# Reading a minibinder interface on a RimJ/RimL acetyltransferase

The binder covers a largely hydrophobic helix face and the edge of a neighboring β-strand on a RimJ/RimL family protein N-acetyltransferase from Microbacteriaceae. The 64-residue minibinder meets this surface with its first helix and its own sheet.

Target: MAVPFRGRGLLTEAAHAVVEFGFDSAPAGLGLVRIEWHAYAGNVASARVARRVGFHFEGTLRLGAAGRNGREDDWVAGMLVGDREKSPAWSILP

Starting binder: MEFFFADLRRVYEALRSSGLDVLADTDSRDRPVFDFAGGAAIRPELRKDPDGSYTLRMSIEVAD

Co-folded model of the target and the binder:
Amino acid sequence: MAVPFRGRGLLTEAAHAVVEFGFDSAPAGLGLVRIEWHAYAGNVASARVARRVGFHFEGTLRLGAAGRNGREDDWVAGMLVGDREKSPAWSILP
Amino acid sequence: MEFFFADLRRVYEALRSSGLDVLADTDSRDRPVFDFAGGAAIRPELRKDPDGSYTLRMSIEVAD
Repeated sequence: MAVPFRGRGLLTEAAHAVVEFGFDSAPAGLGLVRIEWHAYAGNVASARVARRVGFHFEGTLRLGAAGRNGREDDWVAGMLVGDREKSPAWSILP
Repeated sequence: MEFFFADLRRVYEALRSSGLDVLADTDSRDRPVFDFAGGAAIRPELRKDPDGSYTLRMSIEVAD
């Protein structure tokens, strides 16, 4: 376990590295224009990390994800390669 | 596929060199996962769109 003040920060660093790799030009990265985050609705801990990484919340897809006990609502956020601003407020977070 | 895994190895190496305790692995469906101490994980997935471009999707699982 990381020291308490760094626990979620380390996961945020890792997610940010994946995003940077996705956006970086070939051959260093994948040259993508859009990256998405998904979670079952209600996963606030995951959503907080995604907001900190810089994803912009886009909505809830009703029954958009398969779950073990049937389909579940799917939270979706996105980043675009040109994004430079901090993420706006997320309606599903305080 | 094998191209996507090879490209993610560079991300894994960067994470390890930054001091993160991460393991790059695949799940039971051969999809990539970055596992972290305490049970946290990042699950990237590359989806090919109809115009031939790609979208990277990820889920982020936070440990308690």

All structures and outcomes here come from computational prediction, and none has been tested experimentally. Each variant is built on and compared with the reference, the best design so far.

## 1. R57H, E61D, V62I

In the binder's fourth strand, R57 contacts target E36 and hydrogen-bonds to H38, while E61 grazes target L11. Loop residue V62 rests on target L11 and A45.

The variant is predicted to be neutral and is set aside. All three new residues keep the same partners, although binder R47 loses its salt bridge to target E36.

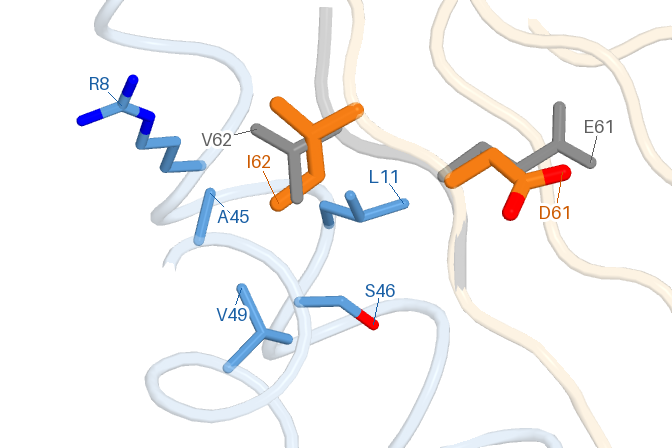
V62I and E61D near target L11, A45 and S46, with old side chains gray, new ones orange and target residues blue. The close-ups each come from a single predicted structure, whose polar contacts are dashed; the description keeps to bonds found in a majority of the models.

## 2. L56H

Binder L56 lies against target L32 and I35, and its backbone pairs with target E36.

Predicted affinity falls sharply, and no reliable binding pose emerges. Polar histidine probably suits this greasy site poorly.

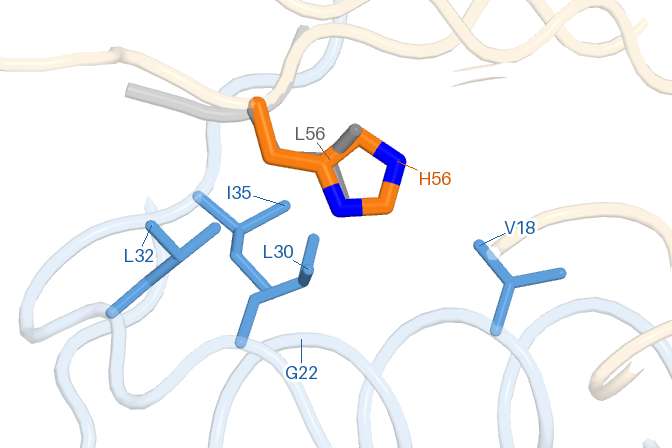
L56H beside target V18, L32 and I35.

## 3. V11A, I42A

Binder V11, in the first helix, touches target A17, V18 and F21. Binder I42, in the third strand, covers target L11, A14 and A15.

This variant scores far below the reference and cannot be placed with confidence. Trimming both side chains likely leaves hydrophobic surface uncovered, but their effects cannot be separated.

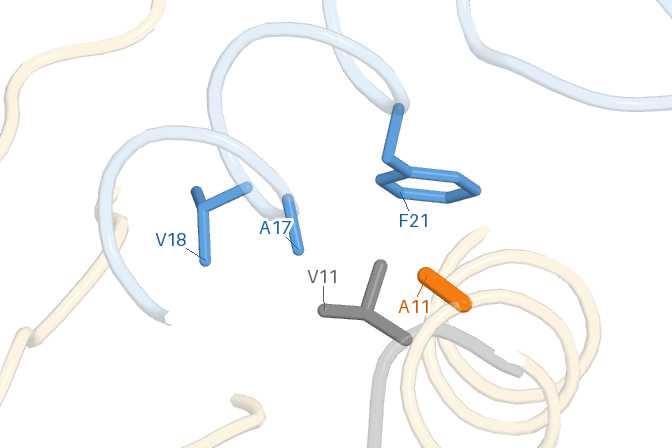
V11A facing target A17, V18 and F21.

## 4. R57K, S59A

Binder R57 touches target E36 and hydrogen-bonds to H38, which binder S59 only brushes.

Predicted affinity holds steady, and the reference stays. K57 still touches target H38 but lacks the hydrogen bond, suggesting that this bond is dispensable.

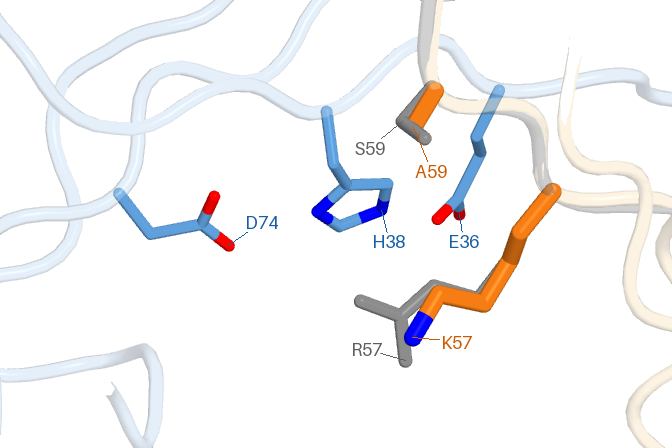
R57K and S59A near target E36, H38 and D74.

## 5. D7M

Binder D7 places a helical carboxylate against target F21 and L30.

Predicted affinity increases, and this variant becomes the reference. M7 lies against target V18 and F21, plausibly a better match than a charge beside nonpolar residues. Binder R10 also trades its hydrogen bonds to the target backbone at P27 and A28 for a salt bridge with D24.

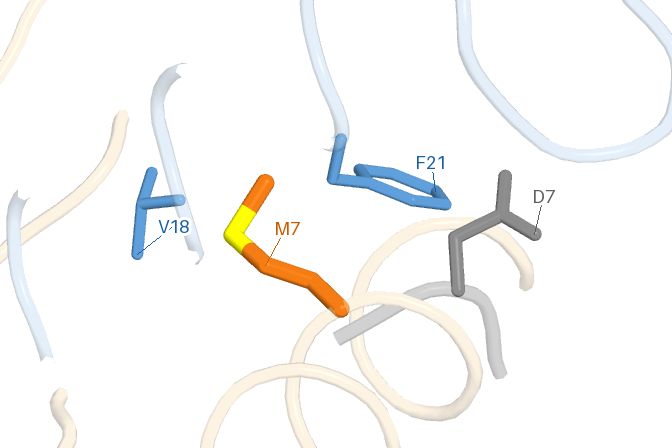
D7M near target V18 and F21, with the old binder laid onto the new pose.

## 6. S59R

Binder S59 makes only glancing contact with target H38.

The replacement is predicted to be neutral and is not kept. R59 leans on target H38 and forms a salt bridge with D74. Lost contacts, binder F34 with target V18 and binder I60 with target V49, may offset this.

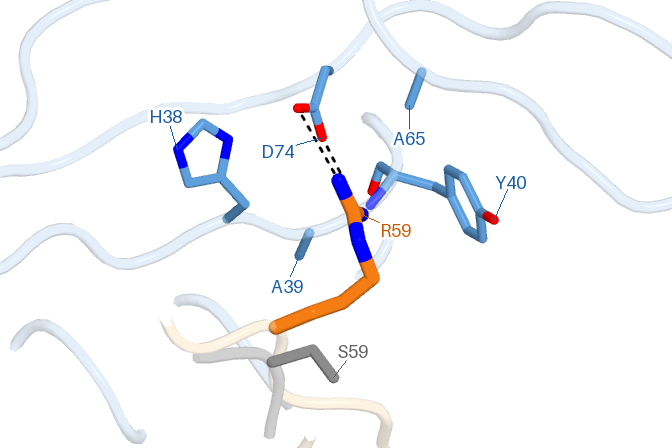
S59R near target H38, Y40 and D74.

## 7. R10K, L15S, L56P

Binder R10 touches target F21 and pairs with D24, and binder L15 skims target L10, E13 and A14. Binder L56 contacts target L32 and I35 and makes backbone hydrogen bonds with E36.

The combination is predicted to be strongly deleterious, with no dependable pose. Proline lacks the backbone NH used in strand pairing, making L56P a natural suspect, though the other replacements may contribute.

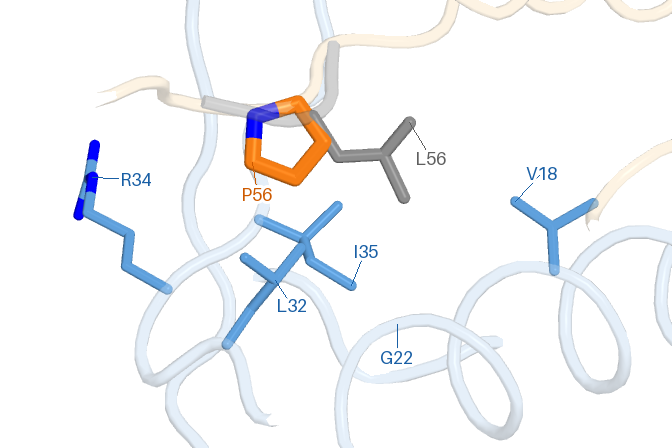
L56P near target L32, R34 and I35.

## 8. M7V, S18W, A40W

In the binder's helix, M7 contacts target V18 and F21, and S18 contacts target L10. In its third strand, A40 meets target L11.

Predicted affinity decreases steeply. V7 now touches target F21 and L30, W18 reaches E13 and A17, and W40 stays on L11. Binder V11 loses target A14, and binder F34 loses V18. Two bulky tryptophans may disturb the fit, but no replacement is tested alone.

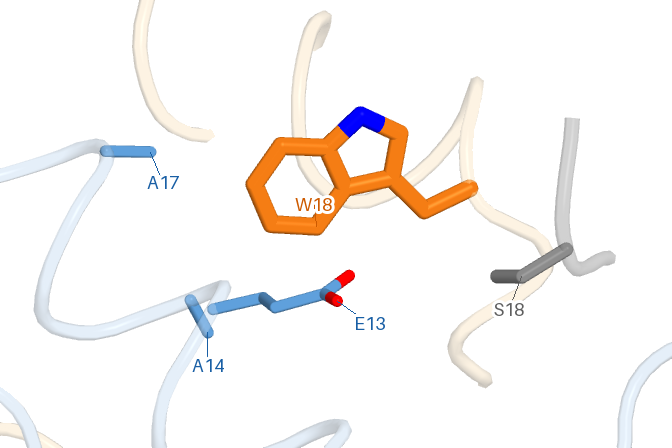
S18W near target E13, A14 and A17, with the old binder laid onto the new pose.

## 9. A14G, I42A

Binder A14 lightly touches target E13 and A17 from the helix, while binder I42 covers target L11, A14 and A15.

The pair scores far below the reference, and its placement is uncertain. I42A appears in both this variant and variant 3, hinting that bulk matters there, although glycine could also weaken the helix.

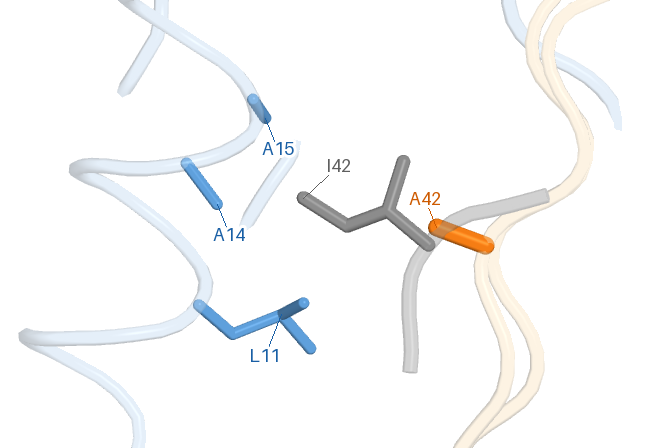
I42A facing target L11, A14 and A15.

## 10. L20F, I60L

Binder loop residue L20 touches target L10. Binder I60, in the fourth strand, contacts target L11, W37 and V49, with a backbone hydrogen bond to S46.

Predicted affinity rises substantially, making this the new reference. F20 spreads across target V3, L10, E13, A14 and A17. L60 keeps target W37, V49 and the S46 bond, exchanging L11 for A15 and A50. Broader hydrophobic coverage is a likely explanation, though neither replacement can claim it alone. Meanwhile, binder M7 shifts to target L30.

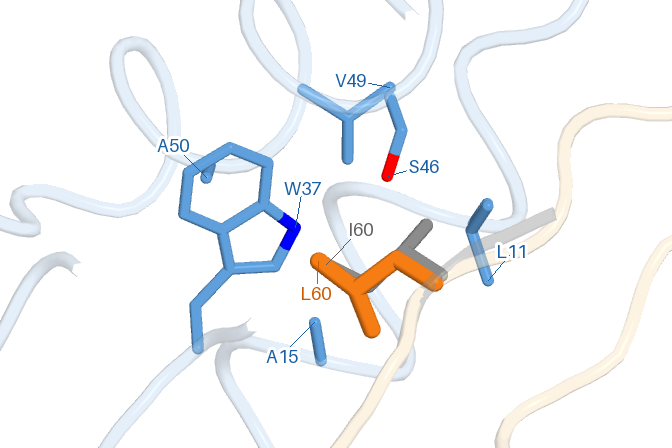
I60L among target A15, W37, V49 and A50.

## 11. M58L, S59R, V62P

Binder M58 touches target V18 and pairs its backbone with E36 and H38. Binder S59 grazes target H38, and binder V62 rests on target A45.

The set is predicted to be beneficial, and all three are carried forward. L58 preserves the pairing and adds target I35, R59 bridges to target D74, and P62 contacts target L11, A45 and S46. S59R alone is neutral in variant 6, so the gain may come from the other two or from the new context.

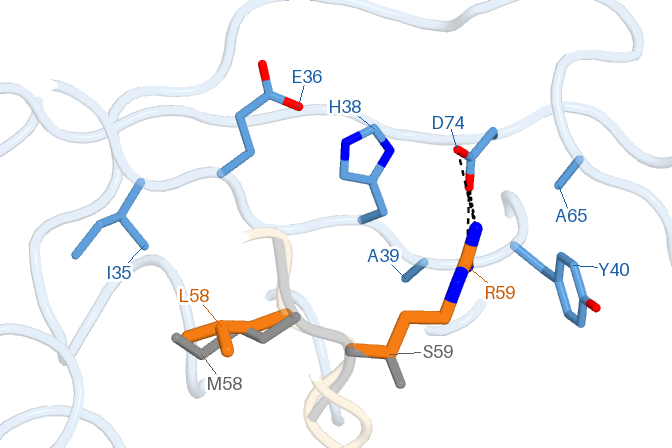
M58L and S59R near target I35, H38 and D74.

## 12. D35H

Binder D35, in the second strand, has no lasting target contact.

The variant scores level with the reference and is dropped. H35 likewise stays clear of the target, which probably explains the indifference.

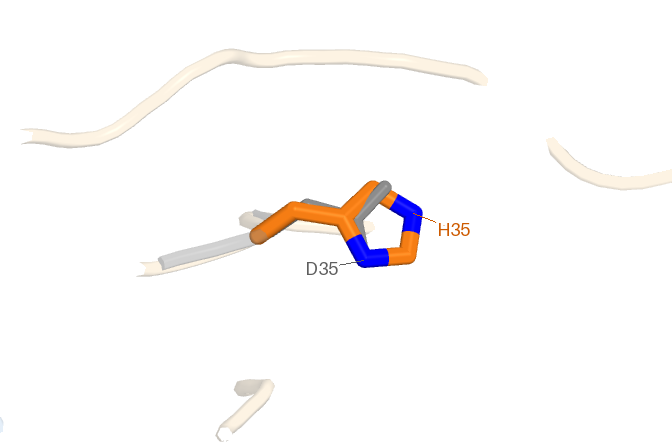
D35H, with no target residue close enough to draw.

## 13. F34W, G38D, A40S

Binder F34, in the second strand, and loop residue G38 have no persistent target partners. Binder A40 touches target L11.

Predicted affinity is essentially unchanged, so the reference stands. W34 reaches target V18, D38 meets L10, and S40 keeps L11. The added contacts bring no evident advantage.

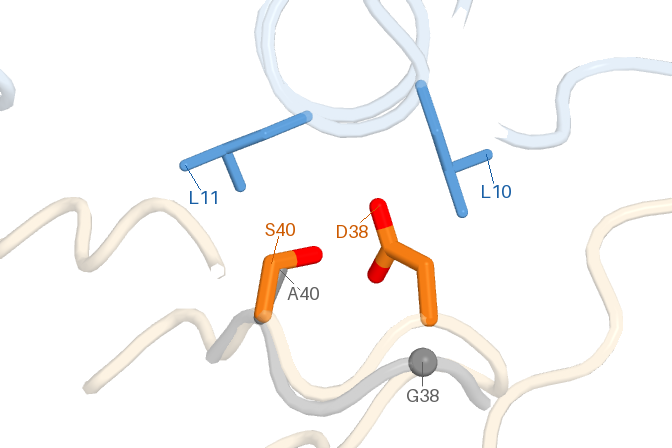
A40S and G38D near target L10 and L11.

## 14. A40S

Binder A40, against target L11, is now replaced alone.

The change is predicted to be neutral and is not retained. Serine keeps the contact, presumably because it is nearly as small as alanine.

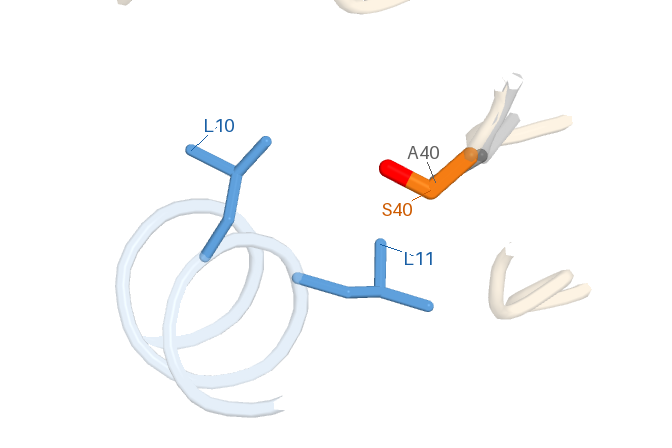
A40S beside target L10 and L11.

## 15. S18K

In the current reference, binder S18 has no stable target contact.

This variant scores about the same as the reference, which stays. K18 touches target A17 and forms a salt bridge with E20, a pairing that may gain little because water competes for both charges.

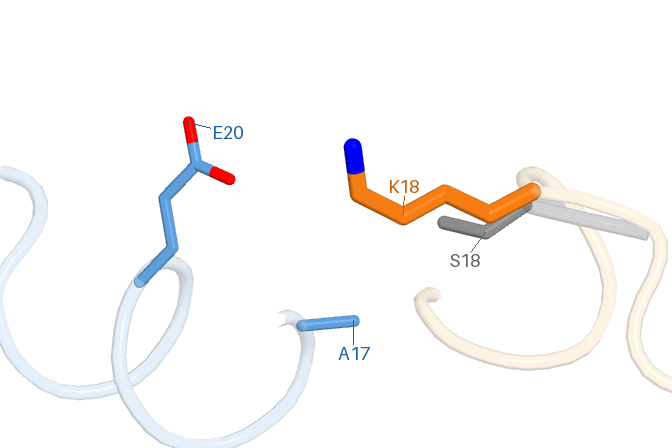
S18K near target A17 and E20.

## 16. R16K, S18K, K48D

Binder R16 and S18 in the helix, and K48 in the third strand, all lack consistent target contacts.

Predicted affinity neither rises nor falls appreciably, and nothing is kept. K18 again reaches target A17 and E20. K16 and D48 stay off the interface, which likely makes even the charge reversal tolerable.

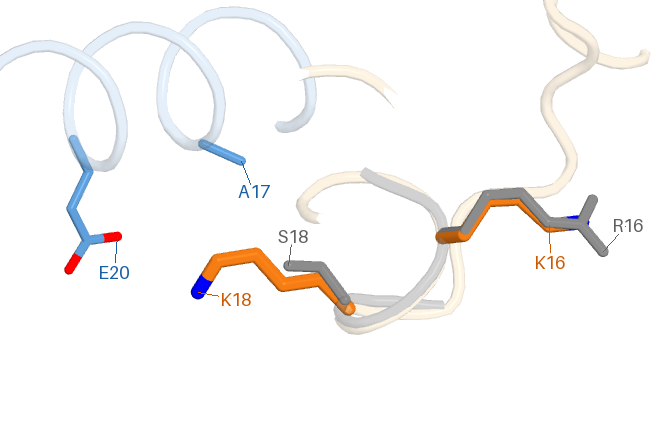
S18K and R16K, with target A17 and E20.

## 17. R57L

Binder R57 now forms a salt bridge with target E36 and a hydrogen bond with H38.

The replacement is predicted to be neutral and is left out. L57 retains only contact with target H38. As variant 4 suggests, this side chain's polar bonds seem to contribute little.

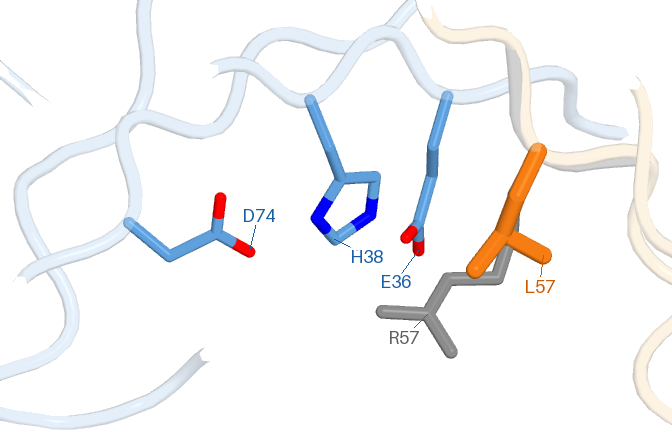
R57L near target E36, H38 and D74.

## What this target wants from a binder

The overall best design is variant 11, carrying D7M, L20F, M58L, S59R, I60L and V62P. It scores far above the starting binder, and its modelled interface is confident.

Final binder: MEFFFAMLRRVYEALRSSGFDVLADTDSRDRPVFDFAGGAAIRPELRKDPDGSYTLRLRLEPAD

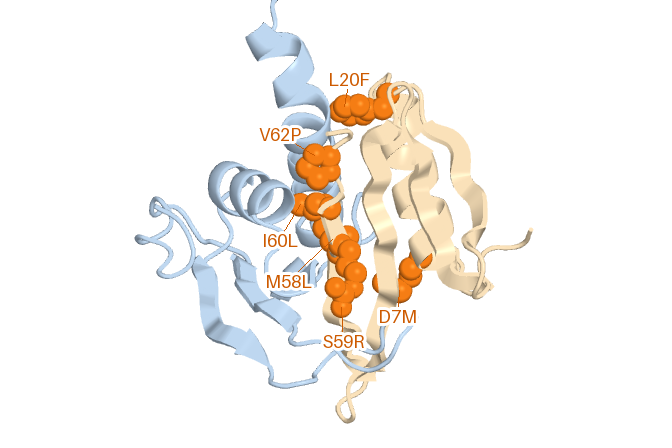
The final complex, with the target pale blue, the binder pale orange and side chains that differ from the start as orange spheres.

The predictions favor hydrophobic coverage of the target helix and its surroundings: methionine at binder 7 near target L30, valine at 11 on V18 and F21, an aromatic ring at 20 over L10 and A14, and isoleucine at 42 on L11 and A14.

They also favor an intact fourth strand, with binder 56 and 58 paired to the backbone of target E36 and H38. Leucines at binder 56, 58 and 60 cover target L32, I35, V18 and W37, and proline fits at binder 62. Apart from positions 7 and 56, these side-chain preferences rest on grouped replacements.

Binder 57 tolerates varied side chains, small residues suit 40, and added salt bridges from 18 or 59 bring no predicted gain alone. The predictions argue against histidine at binder 56 and, less directly, against proline there, shrinking 11 and 42, or tryptophans at both 18 and 40.